Designing a minibinder against Cas2

The target was the CRISPR-associated endonuclease Cas2 from Micromonosporaceae.

Target sequence: MQPSWWTVTFDLPDDRDRRQLTTLLRRHGVRVLYSVFTIHIGDAHLDRLLAASAERFTGGGHLLALPSCPDCETAGYGVPLEVLPEQGWAGW

Starting binder sequence: NRIYLVNGEITEEIIEKFVKRMSEDAAIYFLSELLHYAHRRGDKELIKKVLKVAEKNPKYKEKIDEVFKRLTQ

This is the structural model for those sequences.
């Protein structure tokens, strides 16, 4: 299975859960904006990541992952948007 | 490719919850990605949900309508 780009966003009420998920997501991509990540990951690996995340925040919240659009402006950021999120990249 | 949603179905309410916690730029980014996805799959109900959420903020509406026009020509 070839990795592809995914846009991942989340709405988690617990600050610790958000921090943990952020750490996990930055292993596979970059934060584009607040609570929005673009990650490069294969389908099977993504399924495992989502399943593990679901178990982690059982008290509530939502995590959404959708295929990034390769031809639109958001896909034009490319993989190395390491600078653009306000340099929040420093942590990944 | 497919959408994954943990803990539920994608509804207008859920989309609103996401955008409410986002900056305007993030919300436009997110709604644009979701609209592209819905259009590529021919999911007319999801398209309607995205457009309806965007209407609640004139800035989102203008940008999202522009995206939709480009998608449909």
């Amino acid at each position: 299975m070839q990795p592809s780009w995914w846009t991942v966003t989340f709405d988690l009420p617990d600050d610790r859960d958000r921090r943990q998920l952020t750490t996990l997501l930055r292993r596979h991509g970059v934060r584009v904006l607040y609570s929005v990540f673009t990650i490069h990951i294969g389908d099977a690996h993504l399924d495992r990541l989502l399943a593990a995340s679901a178990e982690r925040f059982t008290g509530g919240g939502h995590l959404l992952a959708l295929p990034s659009c390769p031809d639109c402006e958001t896909a034009g950021y490319g993989v190395p948007l390491e600078v653009l999120p306000e340099q929040g990249w420093a942590g990944w | 490719n497919r959408i994954y949603l943990v803990n539920g179905e994608i509804t207008e309410e859920i989309i609103e919850k996401f955008v409410k916690r986002m900056s305007e730029d993030a919300a436009i980014y997110f709604l644009s990605e979701l609209l592209h996805y819905a259009h590529r799959r021919g999911d007319k109900e999801l398209i309607k949900k995205v457009l309806k959420v965007a209407e609640k903020n004139p800035k989102y509406k203008e940008k999202i309508d522009e995206v939709f026009k480009r998608l449909t020509q």

Every structure described here, and every gain, loss or neutral effect, is a computational estimate rather than a measurement.

1. The first candidate combined N7Y and F18N, and predicted affinity decreased. In the starting binder, loop residue Asn7 hydrogen-bonded to the backbone of target Gly61, while Phe18, in the first helix, lay against target Thr9, Phe10, Asp11, His62, Leu63 and Leu64. The candidate could not be placed reliably on the target. A small polar amide is a poor substitute for so well-packed a ring, although the two changes could not be judged separately.

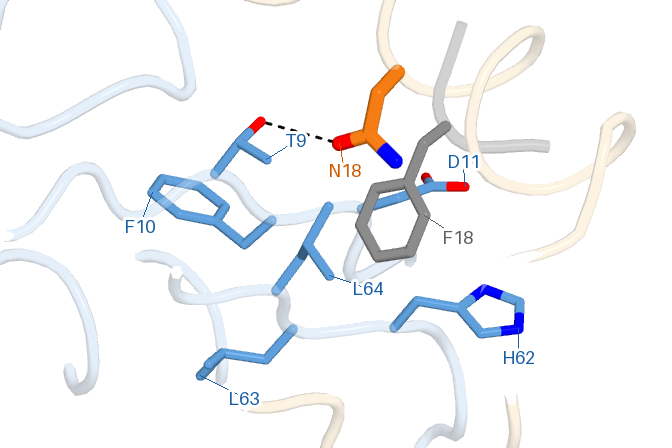
F18N beside target Thr9, Phe10, Asp11, His62, Leu63 and Leu64, with the old side chain in gray, the new one in orange and target residues in blue. Only one of the repeated predictions is pictured each time, with dashes for its possible hydrogen bonds; the discussion ignores those that don't recur across predictions.

2. L5F scored below the parent sequence. Leu5, in the binder's strand, had packed against target His62 and Leu64, and with phenylalanine no dependable binding mode emerged. Both side chains are hydrophobic, so the difficulty was probably the ring's size or shape.

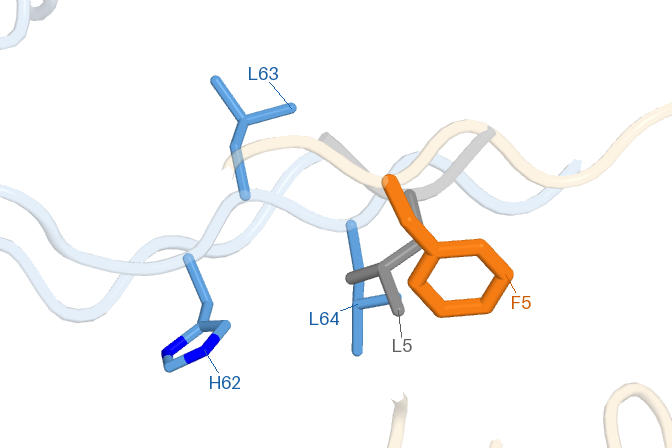
L5F with target His62, Leu63 and Leu64.

3. Y29F was predicted to be tolerated, with about the same result as the parent sequence, and was not retained. In the binder's second helix, either ring contacted target Val32, Leu33, Val36 and Tyr77. The hydroxyl apparently added little on this largely nonpolar patch.

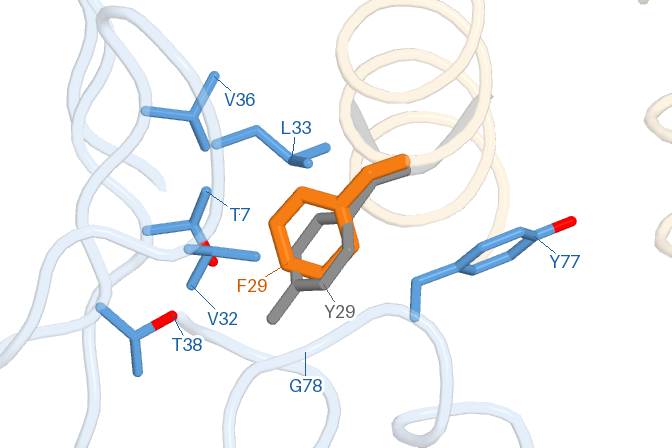
Y29F with target Thr7, Val32, Leu33, Val36, Thr38, Tyr77 and Gly78.

4. Together, L5P and Y29M were computed to be unfavorable. The complex became too uncertain to show what replaced the packing of binder Leu5 and Tyr29. Proline lacks a backbone NH and tends to disrupt strands, while methionine exchanges a flat ring for a flexible chain. Either could have been responsible.

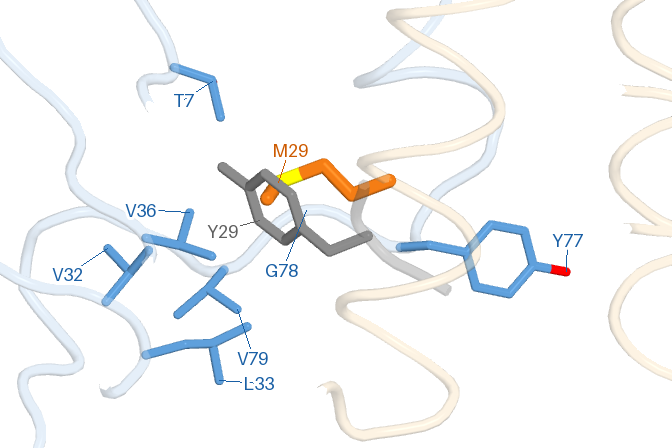
Y29M with target Thr7, Val32, Leu33, Val36, Tyr77, Gly78 and Val79.

5. With N1Q and N7G, predicted affinity was essentially unchanged, and the parent sequence stayed. Binder Asn1 had rested on target Trp6 and Pro67, whereas glutamine only grazed these and Asp43. Binder Gly7 lost the bond to target Gly61 but made a backbone hydrogen bond to His62, and binder Ile3 gained packing on target Leu64. Neither asparagine seemed indispensable, although gains may have offset losses.

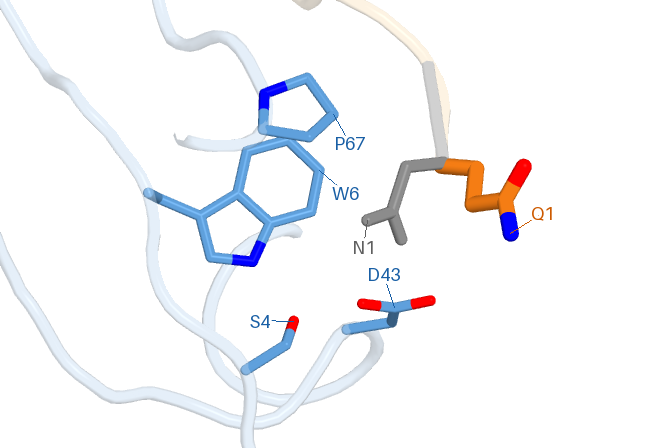
N1Q with target Ser4, Trp6, Asp43 and Pro67.

6. F18W was predicted to be damaging. Binder Phe18 had fitted against target residues 9–11 and 62–64, but the tryptophan candidate had no trustworthy pose. Since the change preserved aromatic character, the likely lesson was that this site needed a close fit, which a larger ring could not provide.

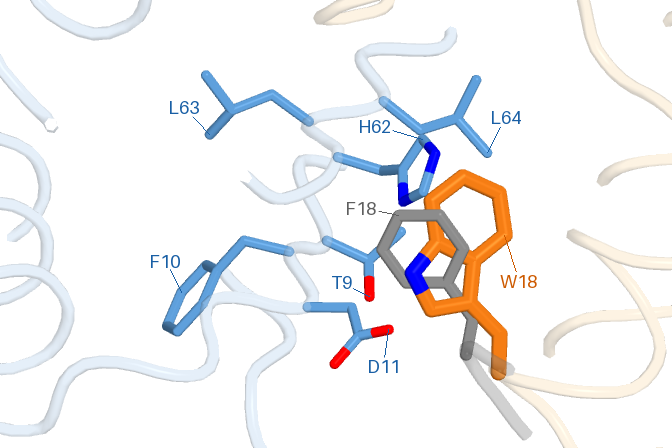
F18W with target Thr9, Phe10, Asp11, His62, Leu63 and Leu64.

7. R2H scored far above the parent sequence and was carried forward. Arginine and histidine at this binder loop position both only brushed target Trp6, Ala65 and Pro67, so their own contacts did not explain the gain. Elsewhere, binder Val6 picked up packing on target Leu50, and binder Lys17 formed a salt bridge with target Asp11. The effect may have been indirect, through how the binder settled on the surface.

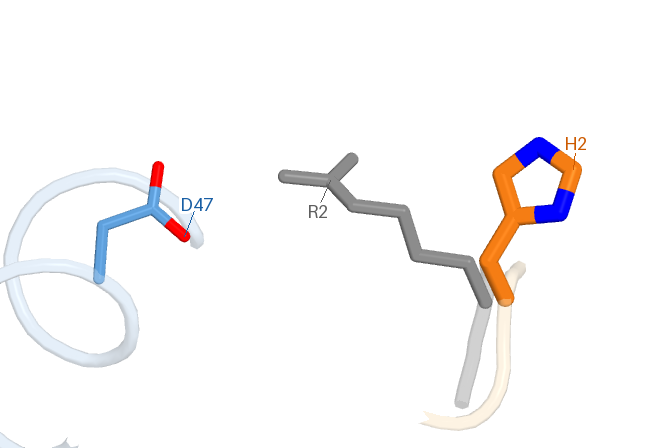
R2H with target Asp47.

8. L5F, now on the His2 background, produced a large decrease in predicted affinity. Binder Leu5 had packed on target Leu64, whereas phenylalanine made only glancing contact with His62 and Leu63. Binder Val6 also lost target Leu50 and Phe57, and binder Asn7 lost its backbone hydrogen bond to target His62. The ring seemed to unseat the neighboring stretch of binder, which agreed with candidate 2.

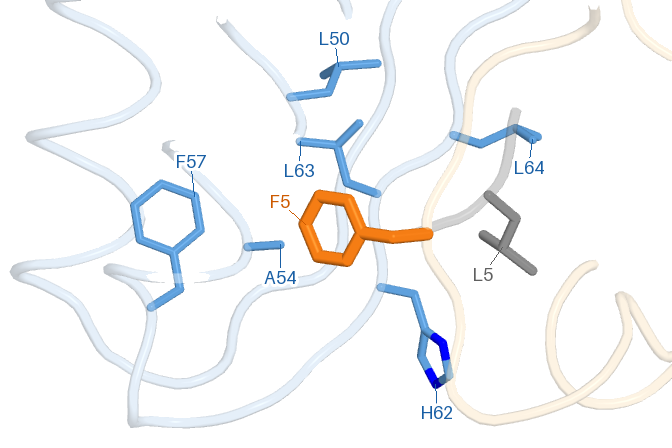
L5F with target Leu50, Ala54, Phe57, His62, Leu63 and Leu64.

9. R21V was computed to be unfavorable. Arg21, in the binder's first helix, had packed against target Asp11 and formed a salt bridge with it, despite lying near the like-charged target Arg18. Short, neutral valine scarcely reached target Asp11 and Tyr34. Binder Tyr4 gained packing on target Asp47, but binder Val6 and Asn7 lost the same contacts as in candidate 8. The salt bridge was probably worth more than relief from the nearby repulsion.

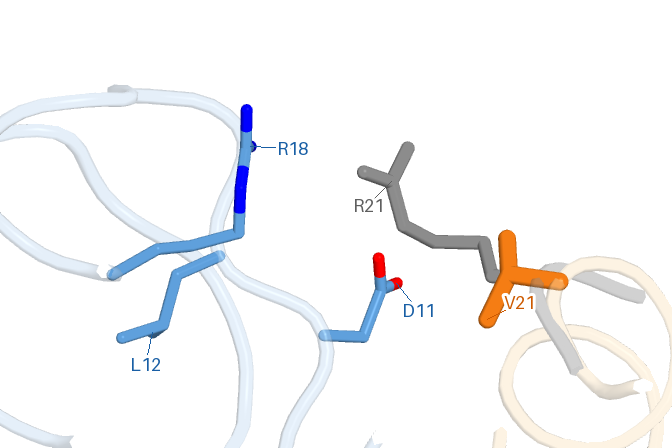
R21V with target Asp11, Leu12 and Arg18.

10. I3L was predicted to be advantageous and entered the parent sequence. In the loop before the binder's strand, isoleucine had contacted target Leu64 and Leu66, while leucine kept only Leu66. Binder Ile10 also lost contact with target Leu64. These losses did not account for the improvement, though moving the side-chain branch away from the backbone may have eased the local fit.

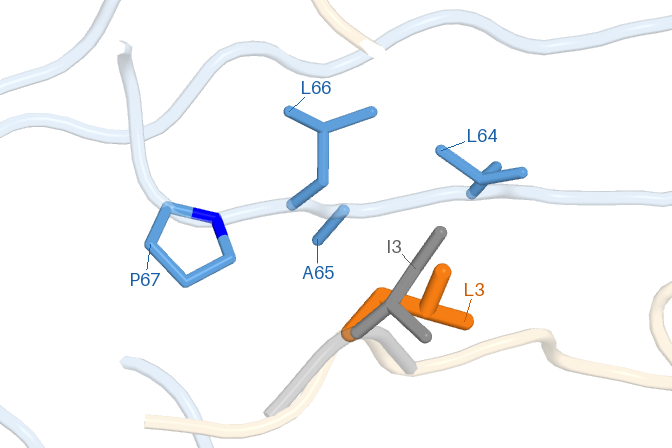
I3L with target Leu64, Ala65, Leu66 and Pro67.

11. The next candidate carried Y4K and L34F; predicted affinity increased, and both were kept. In the binder's strand, Lys4 preserved tyrosine's packing on target Trp6, Leu46 and Leu50 and its backbone hydrogen bond with Ala65. It added packing on target Asp47 and salt bridges to Asp43 and Asp47. Lysine suits such a site because its hydrocarbon stem can cover nonpolar residues while its charged tip reaches acids. In the binder's second helix, Leu34 had hardly reached target Leu66, but Phe34 packed on both Leu64 and Leu66. Binder Phe30 and Tyr37 also gained target Leu66, while binder Val6 lost target Ala54. Both changes looked useful, but neither was tested alone.

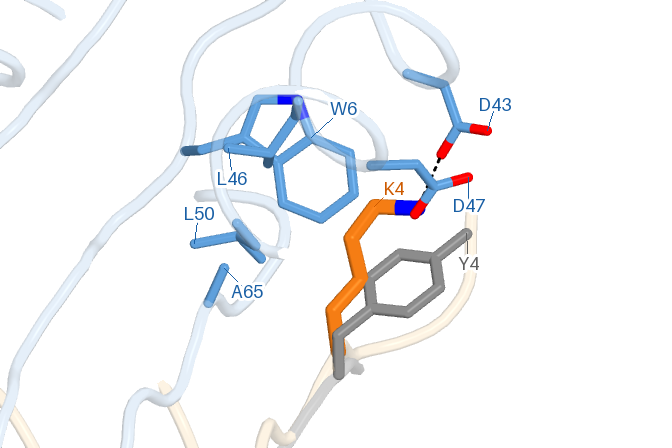
Y4K with target Trp6, Asp43, Leu46, Asp47, Leu50 and Ala65.

12. R40F was predicted to be strongly damaging. Arg40, in the binder's second helix, had hydrogen-bonded to the backbone of target Pro67 and packed on Pro70. Phenylalanine, whose side chain cannot donate that bond, merely skimmed target Cys69 and Cys72. Binder Glu33 gained a hydrogen bond to target Thr7, but binder Tyr29 lost target Thr7, Pro80 and Val83. The arginine may therefore have helped to position the whole helix.

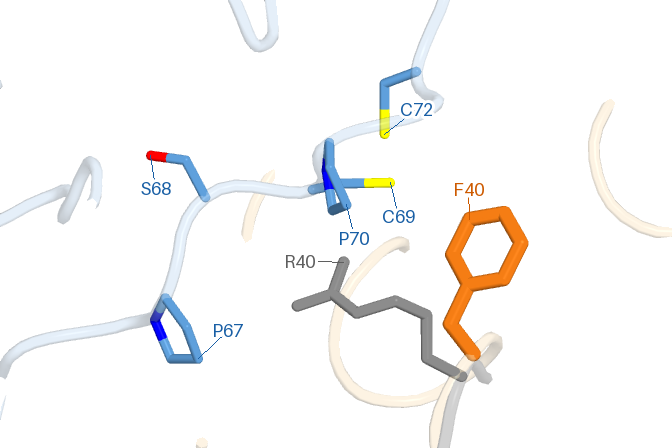
R40F with target Pro67, Ser68, Cys69, Pro70 and Cys72.

13. The combination of L5I and R40P scored far below the parent sequence. Binder Ile5 still packed on target Leu64, as leucine had, but binder Pro40 made no lasting contact in place of arginine's. Binder Tyr29 exchanged target Pro80 and Val83 for Tyr77, binder Phe30 lost target Leu66, and binder Glu33 again bonded to target Thr7. The resemblance to candidate 12, and proline's tendency to break helices, pointed toward position 40 without clearing L5I.

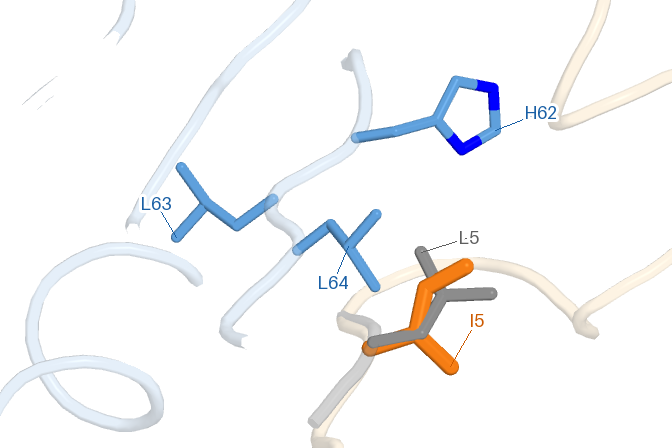
L5I with target His62, Leu63 and Leu64.

14. Predicted affinity decreased when L3V was paired with K17E. Binder Val3 contacted target Leu64 as well as Leu66, like the earlier isoleucine. In the binder's first helix, Glu17 replaced a salt bridge to target Asp11 with a close approach of two negative charges. Binder Tyr29 also lost target Pro80 and Val83, and binder His36 lost its hydrogen bond to target Glu82. Repulsion was a plausible cause, but valine may have contributed, since leucine had already outscored another β-branched residue at position 3.

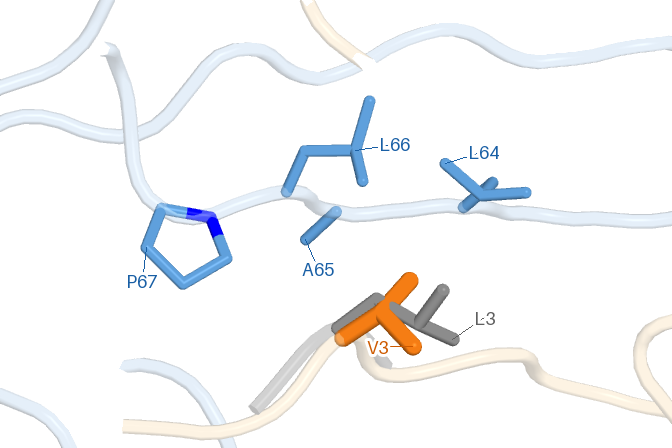
L3V with target Leu64, Ala65, Leu66 and Pro67.

15. V6L with Y29F was computed to be unfavorable. In the binder's strand, Leu6 kept valine's packing and backbone bond with target Leu63 and added Ala54 and Phe57. Binder Phe29 retained target Thr7, Val32, Leu33 and Val36 but lost Val79, Pro80 and Val83, while Val67 in the binder's fourth helix lost target Glu82. Y29F had been neutral in candidate 3, before the tyrosine had this wider reach. Its hydroxyl may have come to matter, or the larger Leu6 may have shifted the binder.

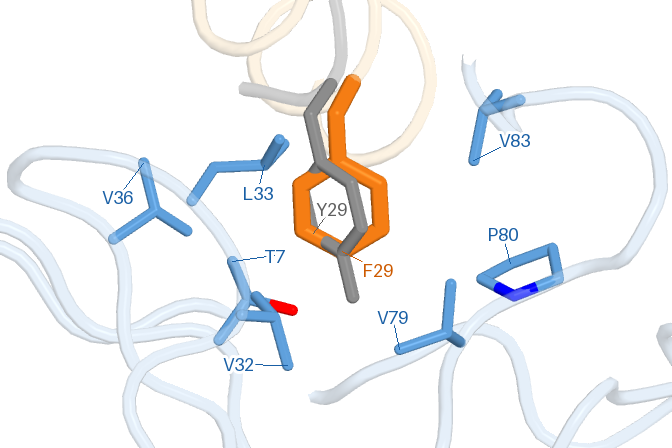
Y29F with target Thr7, Val32, Leu33, Val36, Val79, Pro80 and Val83.

16. F34Y brought a large decrease in predicted affinity. Binder Phe34 had lain against target Leu64 and Leu66, and the tyrosine candidate could not be positioned with any certainty. The only addition was a hydroxyl, which probably found neither room nor a hydrogen-bonding partner beside these leucines.

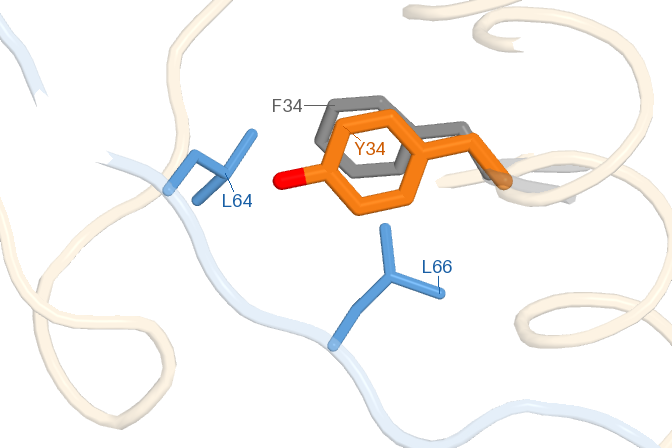
F34Y with target Leu64 and Leu66.

17. L3R was predicted to be highly damaging. Binder Leu3 had packed on target Leu66, and with arginine no reliable complex was obtained. A long, charged side chain was presumably ill suited to a nonpolar spot that had accommodated leucine, isoleucine and valine.

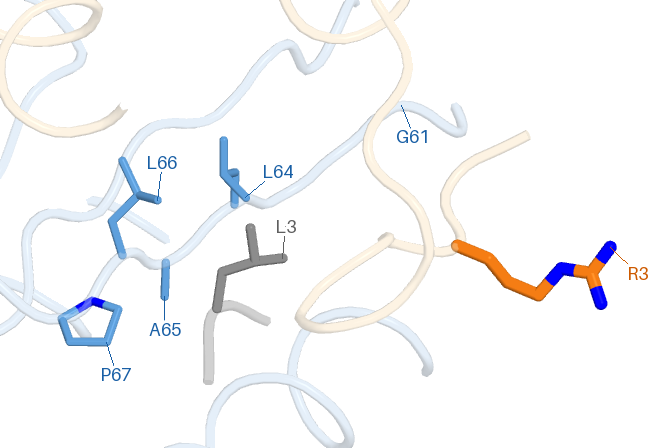
L3R, laid onto the earlier design's pose, with target Gly61, Leu64, Ala65, Leu66 and Pro67.

The best design overall was candidate 11, which carried R2H, I3L, Y4K and L34F. It scored far above the starting binder, and its interface was predicted with confidence.

Final binder sequence: NHLKLVNGEITEEIIEKFVKRMSEDAAIYFLSEFLHYAHRRGDKELIKKVLKVAEKNPKYKEKIDEVFKRLTQ

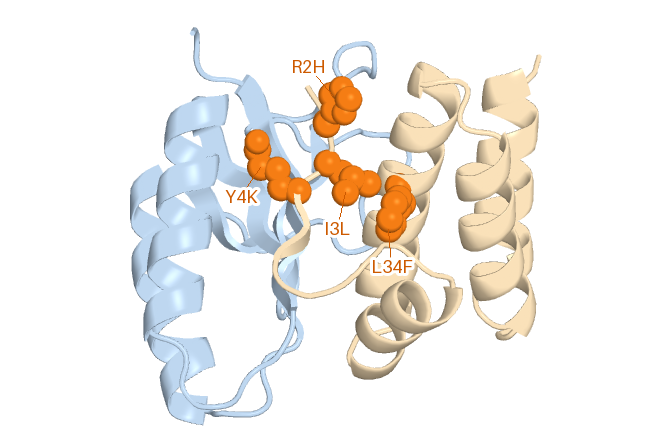
The whole final complex, with the target in pale blue, the binder in pale orange and side chains that differ from the start as orange spheres.

The predictions favored a binder that paired its backbone with target Leu63 and Ala65, through binder positions 6 and 4, and covered target Leu64 and Leu66 with well-fitted nonpolar side chains. These were leucine at binder positions 3 and 5 and phenylalanine at 18, 30 and 34. Binder Tyr29 covered a further patch around target Val32, Leu33 and Val36. Histidine was preferred to arginine at binder position 2, for reasons its contacts left open.

Around this core, the predictions favored positive side chains: binder Lys4 facing target Asp43 and Asp47, binder Lys17 and Arg21 facing target Asp11, and binder Arg40 reaching the backbone of target Pro67. The support for Lys4 and Lys17 came from paired changes. The things to avoid were larger rings at binder positions 5 and 18, a hydroxyl on the ring at 34, arginine at 3, and nonpolar replacements for the arginines at 21 and 40. Less certainly, the predictions also argued against an acid facing target Asp11 and against proline in the binder's contacting strand or helix.